# A helical minibinder against L-rhamnose mutarotase

The starting design is a 73-residue helical minibinder that lies across the L-rhamnose mutarotase of a Chloroflexota bacterium. All structures and binding effects described here come from computer modelling, not from experiment.

Target sequence: MKTYAQTINLQNDPDRIARYKLEHTRVWPEVLAQIKTIGIQQMKIWQVGNQLFMYLETDDDFDLKRDFGRVREDPRSVEWNRWMAEEFQERSPFATGDDWWAPMELAFDLKGALGEPTH

Starting binder: QTKSEIFMSKLSKADRKIVEKAAKEAKKAAKKKGKGDNPVEIYYLMYDRLEEEGLDGFSPEESEGLYEYVKSN

Predicted starting complex, target first:
């Protein structure tokens, strides 16, 4: 299992932030299915103000930069992601290509610092 | 033409009445919860009522139009 983090800001509007969270209580089944299909085992998105942090747990052979764009192989996921992007998000200045979320670099790993096995 | 106007214009006469009734009921329910002027809460409560009437599966454009309708009415 591998872990990843990504970040993006929402448009800084209380109604859009609230709607973003509400729409994520009703994510389309096709979107959920495609996330699993590309090798993501767990996805959690945290919010503070207009800032979002995404935590991923993935298959061992998953690579974020190589593979995350495979969500776009499903037309419904393309439609969902475009909706979230255009109406709710601000494209990160650190995002590349067609991505809006910025991949984050691991800055500290407690288990690694302690000499323990890590994921 | 606003996203609300586009959304409403594409509904059948019967479906328009369903949407208008659902908005009225959602506003009433939101007021009982102390959230009567919160458009996000009204929008949320409308989805359950619309699903009960068989109106679901909205596109992103339709969802934005519905939300603008709630804000305007």
């Amino acid at each position: 299992m591998k872990t990843y983090a990504q970040t993006i800001n929402l448009q800084n509007d209380p109604d859009r932030i609230a709607r973003y969270k509400l729409e994520h209580t009703r994510v389309w089944p096709e979107v959920l299915a495609q996330i699993k299909t590309i090798g993501i085992q767990q996805m959690k998105i945290w919010q503070v103000g207009n800032q979002l942090f995404m935590y991923l747990e993935t298959d061992d052979d998953f690579d974020l930069k190589r593979d995350f764009g495979r969500v776009r192989e499903d037309p419904r996921s393309v439609e969902w992601n475009r909706w979230m992007a255009e109406e709710f998000q601000e494209r990160s200045p650190f995002a590349t290509g067609d991505d809006w979320w910025a991949p984050m670099e691991l800055a500290f790993d407690l288990k690694g610092a302690l000499g323990e096995p890590t994921h | 033409q606003t996203k609300s106007e586009i959304f409403m214009s594409k509904l059948s006469k019967a479906d328009r009445k369903i949407v208008e009734k659902a908005a009225k009921e959602a506003k009433k329910a939101a007021k009982k919860k102390g959230k009567g002027d919160n458009p996000v809460e009204i929008y949320y409560l409308m989805y359950d009522r619309l699903e009960e009437e068989g109106l679901d599966g909205f596109s992103p454009e339709e969802s934005e139009g519905l939300y603008e309708y709630v804000k305007s009415n």

Binder helix 3 follows the target helix running from D15 to E23. Its V40 rests on target D15, A18, R19 and L22, while Y43 hydrogen-bonds to target R19 and E23 and joins Y44 against L22. Binder Y47, D48 and E51 gather around R26 in the adjoining target loop.

On binder helix 4, P60 meets target W28, E79 and W83, and S63 leans on W83. Binder E64 forms a salt bridge with target R19 and a hydrogen bond with W83, close to the like-charged E87, while Y67 contacts target D15 and R19. From helix 1, binder K3 pairs with target E87.

Each step mutates the binder and is compared with the parent sequence, the best design up to that point.

## The two contact helices

Step 1 introduces Y44A/E51P/E64D, and predicted binding is essentially unchanged. Alanine still reaches target L22, and the shorter D64 keeps both the salt bridge to target R19 and the hydrogen bond to W83. P51 gives up the salt bridge to target R26, which suggests that this pairing is dispensable here. The starting design remains the parent sequence.

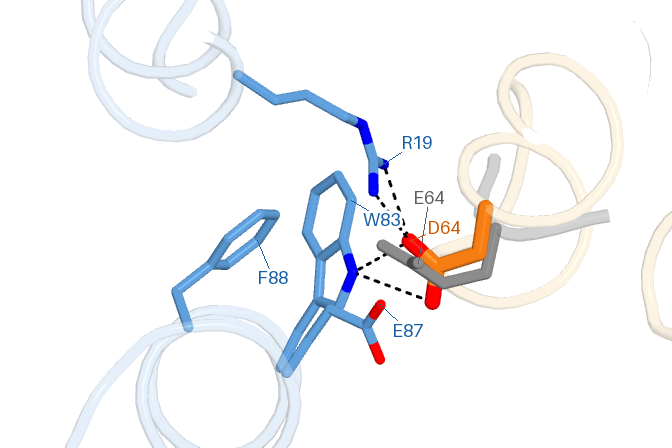
E64D beside target R19, W83, E87 and F88, with the old side chain in gray, the new one in orange and target residues in blue. In every panel, a dashed line is a polar contact in that particular model; the description keeps to bonds found in a majority of the models.

In step 2, F58L/S63F/E64L scores far below the parent sequence. No reliable complex emerges, so only the old contacts offer clues. Phenylalanine may crowd target W83 where the small S63 sat, and leucine cannot supply the polar bonds of E64. Loop residue F58 only grazed target W28.

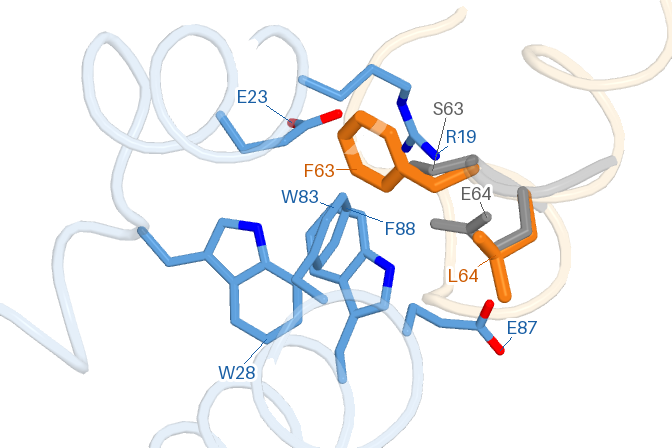
E64L and S63F near target R19, W28, W83 and E87, with the variant laid onto the parent's pose.

With V40L/Y47A/E64I, step 3 is predicted to diminish binding sharply. The binder's placement becomes uncertain. Leucine may fit poorly where V40 lay along the target helix, alanine offers target R26 little surface, and isoleucine cannot pair with target R19. Any of these could contribute.

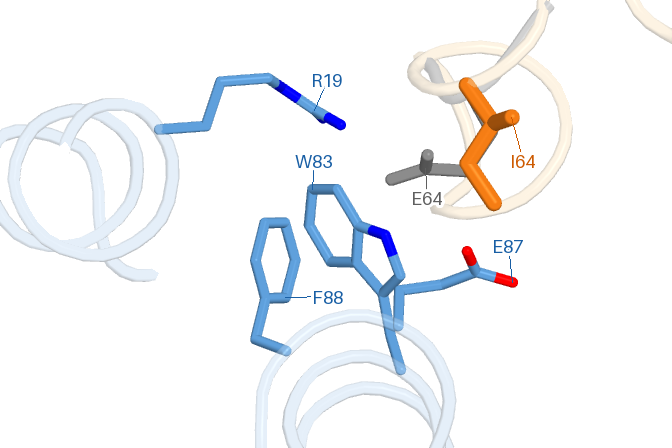
E64I among target R19, W83, E87 and F88, superposed on the parent's pose.

Step 4 tests Y44K alone, and predicted binding is improved. Lysine lies against target L22 as tyrosine did, its methylene chain providing a nonpolar surface while its charged tip can stay solvated. That preserved contact does not itself explain the gain. Y44K enters the parent sequence, in which binder E64 also reaches target R16.

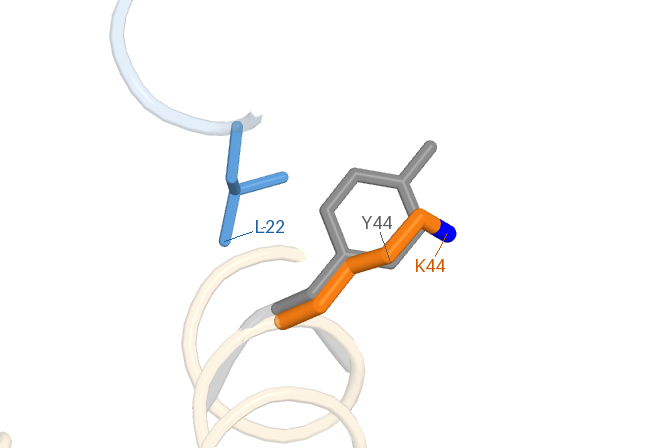
Y44K next to target L22.

The modelled interface deteriorates severely in step 5, with K44V/Y47W/E64K. No convincing pose is found. Charge reversal at binder position 64 would bring lysine up to target R16 and R19, a plausible source of repulsion, though the changes facing target L22 and R26 may also matter.

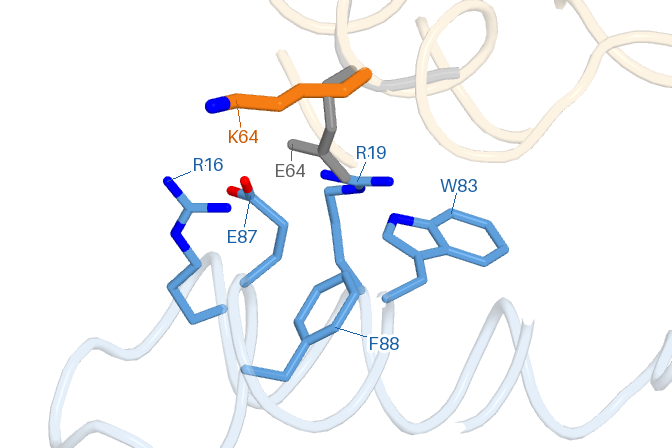
E64K near target R16, R19, W83 and E87, overlaid on the parent's pose.

## The face formed by target R19, E23 and R26

Step 6, Y43R/Y47K/F58Y, scores far below the parent sequence. The model cannot place this binder with confidence. It loses the Y43 ring that covered target L22 and hydrogen-bonded to E23, and it adds two positive charges to a face already carrying target R19 and R26.

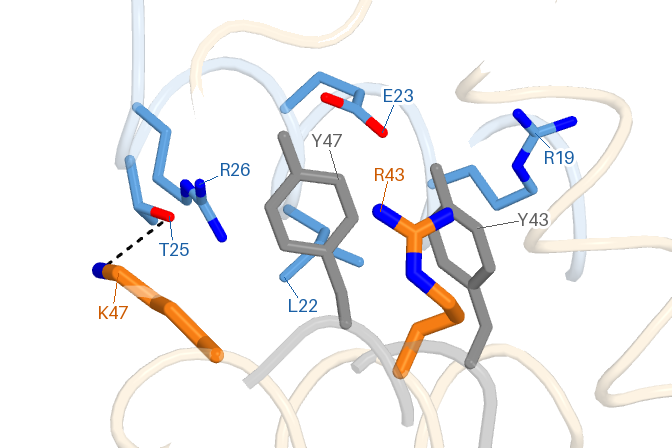
Y43R and Y47K opposite target R19, L22, E23 and R26.

For V40D/Y47Q/E64T in step 7, predicted binding stays about level. D40 shifts its contact to target L22, Q47 still lies on R26, and T64 keeps just a hydrogen bond to R19. Binder K3 loses target E87, but D48 and E51 regain salt bridges to target R26, and Y43 rests on E23. These gains may offset the losses, so a carboxylate at position 64 is not an absolute requirement. The parent sequence is retained.

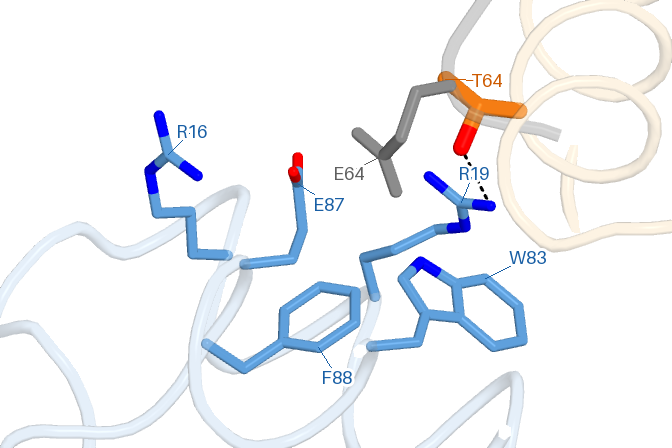
E64T with target R16, R19, W83, E87 and F88.

Step 8 combines F58I/E64D/Y67D and is predicted to diminish binding greatly. It yields no dependable pose. Since D64 kept its bonds in step 1, suspicion falls more on the other mutations. D67 removes a ring from target R19 and puts an acid near target D15, while I58 might disturb the binder's own loop.

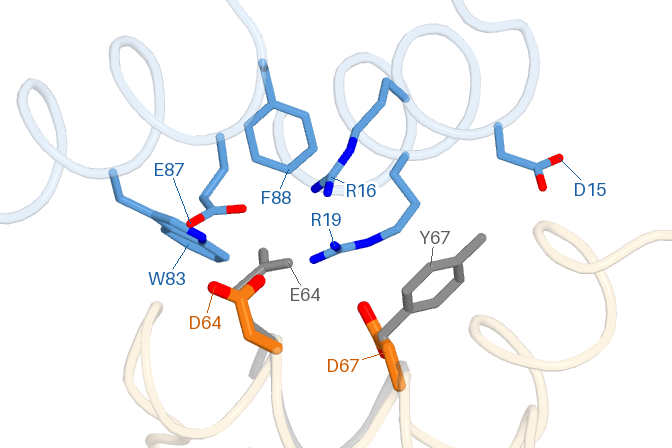
E64D and Y67D near target D15, R16, R19 and W83, with the variant placed in the parent's pose.

Predicted binding is also much reduced by Y43A/Y67F/K71A in step 9. F67 still lies on target R19, and K71 had only brushed target D15. The clearest loss is at position 43, where alanine scarcely reaches target L22 and cannot hydrogen-bond to E23. Binder Y47 takes over both contacts, apparently without making up for the missing tyrosine.

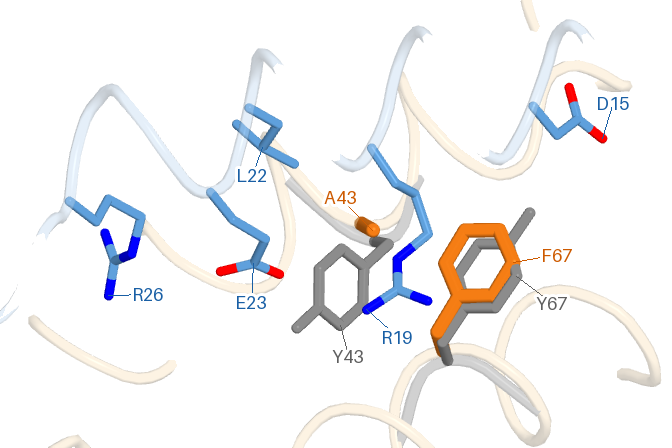
Y43A and Y67F facing target D15, R19, L22, E23 and R26.

Step 10 brings P39A/F58Y/E64S, and the modelled interface deteriorates badly. No pose is well supported. Serine lacks the charge and reach of E64, yet the similar threonine was tolerated in step 7. P39 and F58 hardly touch the target, so any harm from replacing them may come through the binder's shape.

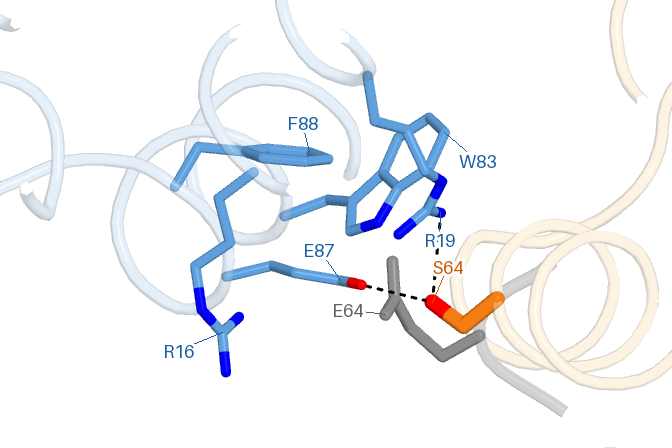
E64S amid target R16, R19, W83, E87 and F88.

## The loop before helix 4 and its neighbours

In step 11, the single mutation S59L scores below the parent sequence. Serine skimmed target E79, and leucine makes only glancing contact with R76 and E79. A hydrophobic group probably gains little between these charged residues, and serine may better suit the turn into helix 4.

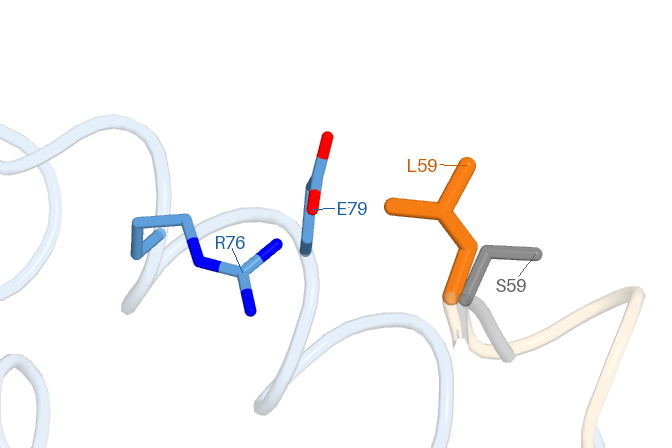
S59L beside target R76 and E79.

Y47R, in step 12, leaves predicted binding about the same. Arginine trades packing on target R26 for a salt bridge to E23, and binder D48 pairs with R26. The new positive charge also lies near target R26, so attraction and repulsion may roughly cancel. The mutation is not kept.

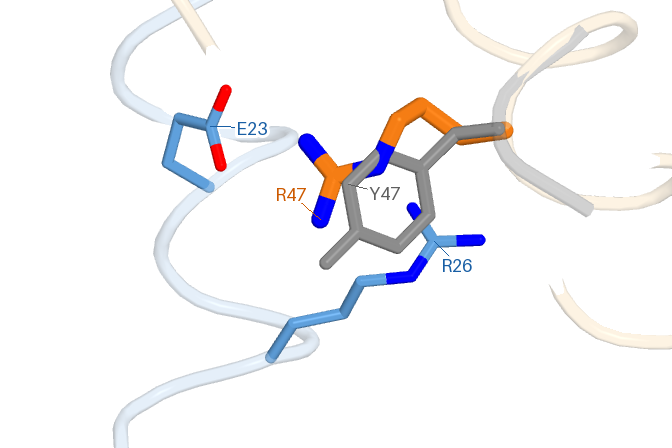
Y47R with target E23 and R26.

Step 13 tries V40A/Y47F/E64F, and predicted binding is heavily reduced. The complex has no trustworthy arrangement. F47 is a conservative change, but A40 offers less surface to target A18 and its neighbours, and F64 replaces a network of polar bonds with a bulky ring.

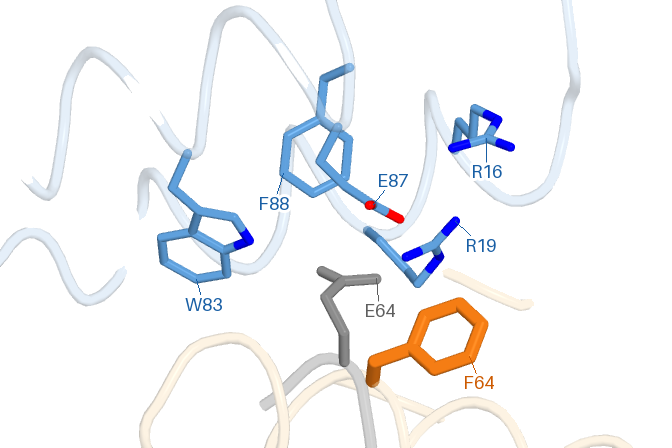
E64F among target R16, R19, W83, E87 and F88.

P39E/K44R/E64K scores far below the parent sequence in step 14. Again the binder finds no clear seat. As in step 5, lysine would face the target arginines that E64 paired with, and E39 adds an acid near target D15. Both mismatches are plausible, but neither is isolated.

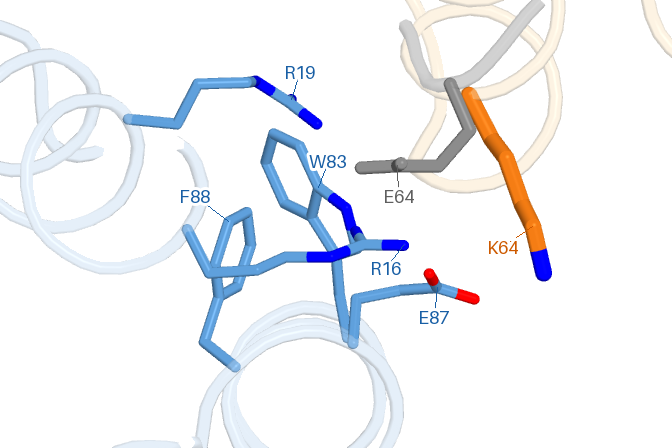
E64K by target R16, R19, W83 and E87, shown on the parent's pose.

In step 15, K44Y/S59T/P60I is predicted to diminish binding steeply. The pose is left unresolved. Restoring Y44 undoes the gain of step 4, but the starting design docked with that tyrosine, which points toward the other two mutations. Branched side chains may distort the start of helix 4 or crowd target W28, E79 and W83.

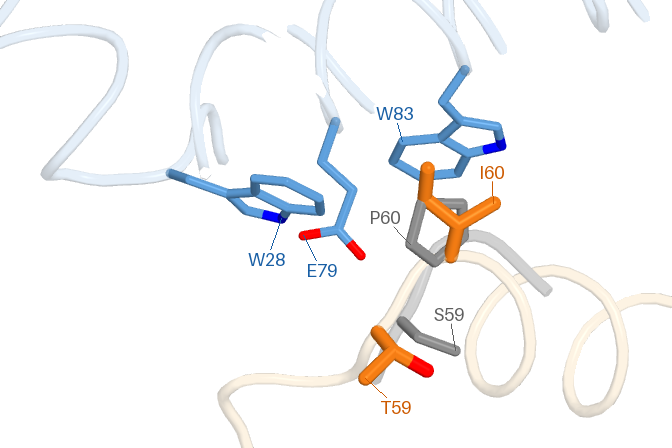
P60I and S59T near target W28, E79 and W83.

Step 16, Y47Q/S59R/P60A, is predicted to boost binding. Q47 adds a hydrogen bond to its packing on target R26. R59 lies on target W28 and reaches E30 for a salt bridge, despite the nearby R76. Alanine, unlike proline, has a backbone NH, and A60 makes a backbone hydrogen bond to target E79 while staying against W83.

Elsewhere, binder D48 pairs with target R26 and Y43 leans on R19 and E23, while E64 lets go of target R16. The credit cannot be divided, and all three mutations pass into the parent sequence.

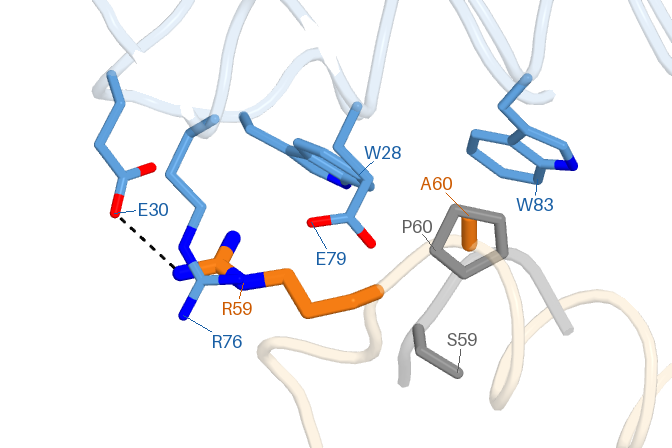
P60A and S59R with target W28, E30, R76, E79 and W83.

## The charged rim and the central helix

With K44R/D48S/E64V in step 17, predicted binding is reduced. R44 preserves the contact with target L22, but S48 loses the salt bridge to R26. V64 still touches target W83, without the hydrogen bond or the salt bridge to R19, and binder K3 parts from target E87. The combined loss of polar bonds is a likely cause.

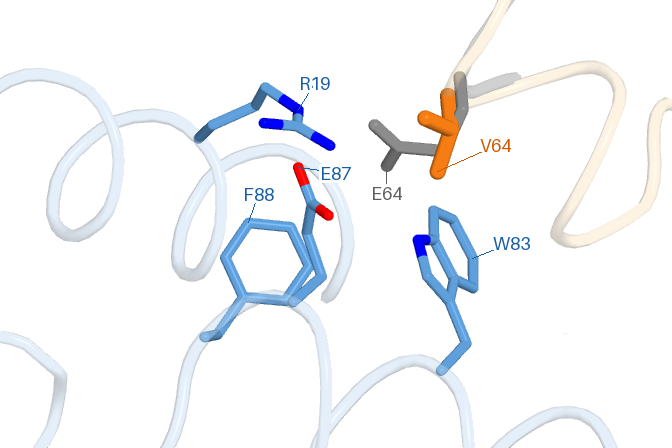
E64V beside target R19, W83, E87 and F88.

The modelled interface improves in step 18, with I42A/D48E/E51D. D51 keeps the salt bridge to target R26, E48 makes no lasting contact, and position 42 stays clear of the target. Binder Y43 also loses its packing on target R19, so the contacts do not account for the gain. All three mutations are carried forward.

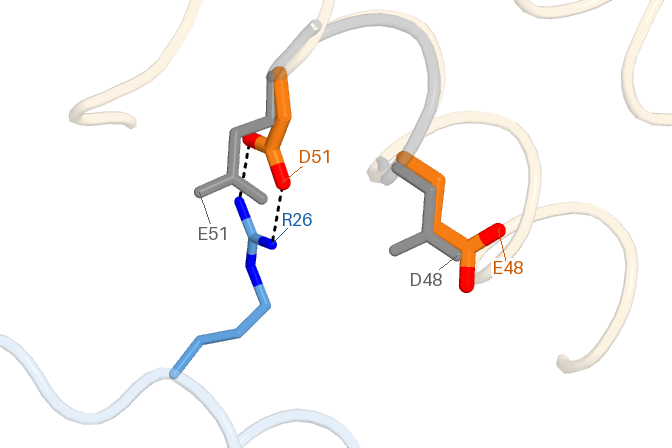
E51D and D48E around target R26.

Step 19 makes V40T/Y43H/R59M and scores far below the parent sequence. No credible pose results. Threonine adds polarity where V40 met target A18, histidine may be too short to cover target L22 and bond to E23, and methionine removes the positive charge lying over target W28. Their separate effects are unknown.

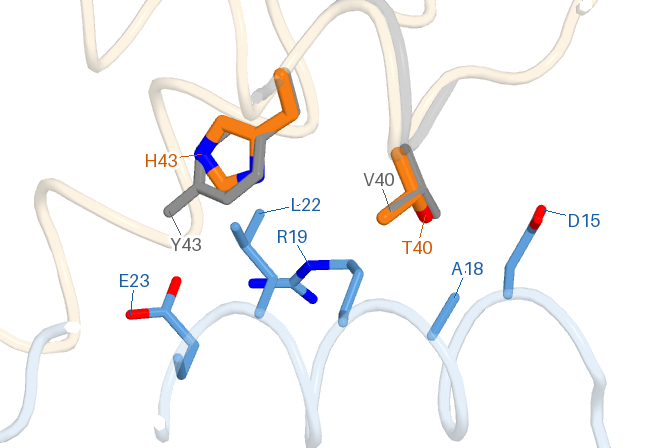
V40T and Y43H along target D15, A18, R19, L22 and E23.

## What the target asks of a binder

The best design is that of step 18, carrying I42A/Y44K/Y47Q/D48E/E51D/S59R/P60A. Its predicted binding is greatly improved over the start, and its interface is modelled with confidence.

Final binder: QTKSEIFMSKLSKADRKIVEKAAKEAKKAAKKKGKGDNPVEAYKLMQERLDEEGLDGFRAEESEGLYEYVKSN

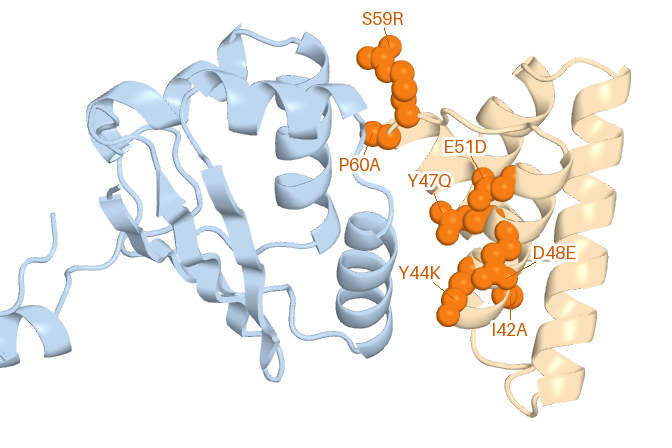
The final complex, with the target in pale blue, the binder in pale orange and side chains that differ from the start as orange spheres.

On binder helix 3, the predictions favor tyrosine at 43, covering target L22 and hydrogen-bonding to E23, with a compact residue such as valine at 40. Lysine is preferred to tyrosine at 44, the only gain traced to a single mutation. Around target R26, they favor glutamine at 47 and an acid at 51, although both positions allow some variation.

Around helix 4, they favor arginine at 59 over target W28, alanine at 60 with its backbone bonded to target E79, and a small serine at 63 against W83. Glutamate at 64 links target R19 and W83, with aspartate and threonine tolerated in some combinations. An aromatic ring at 67 covers target R19, and binder K3 complements target E87.

The predictions disfavor leucine at 59. They also argue against hydrophobic or positive residues at 64, larger side chains at 60 or 63, and replacing Y43 or F58, though these warnings rest on mutations made in combination.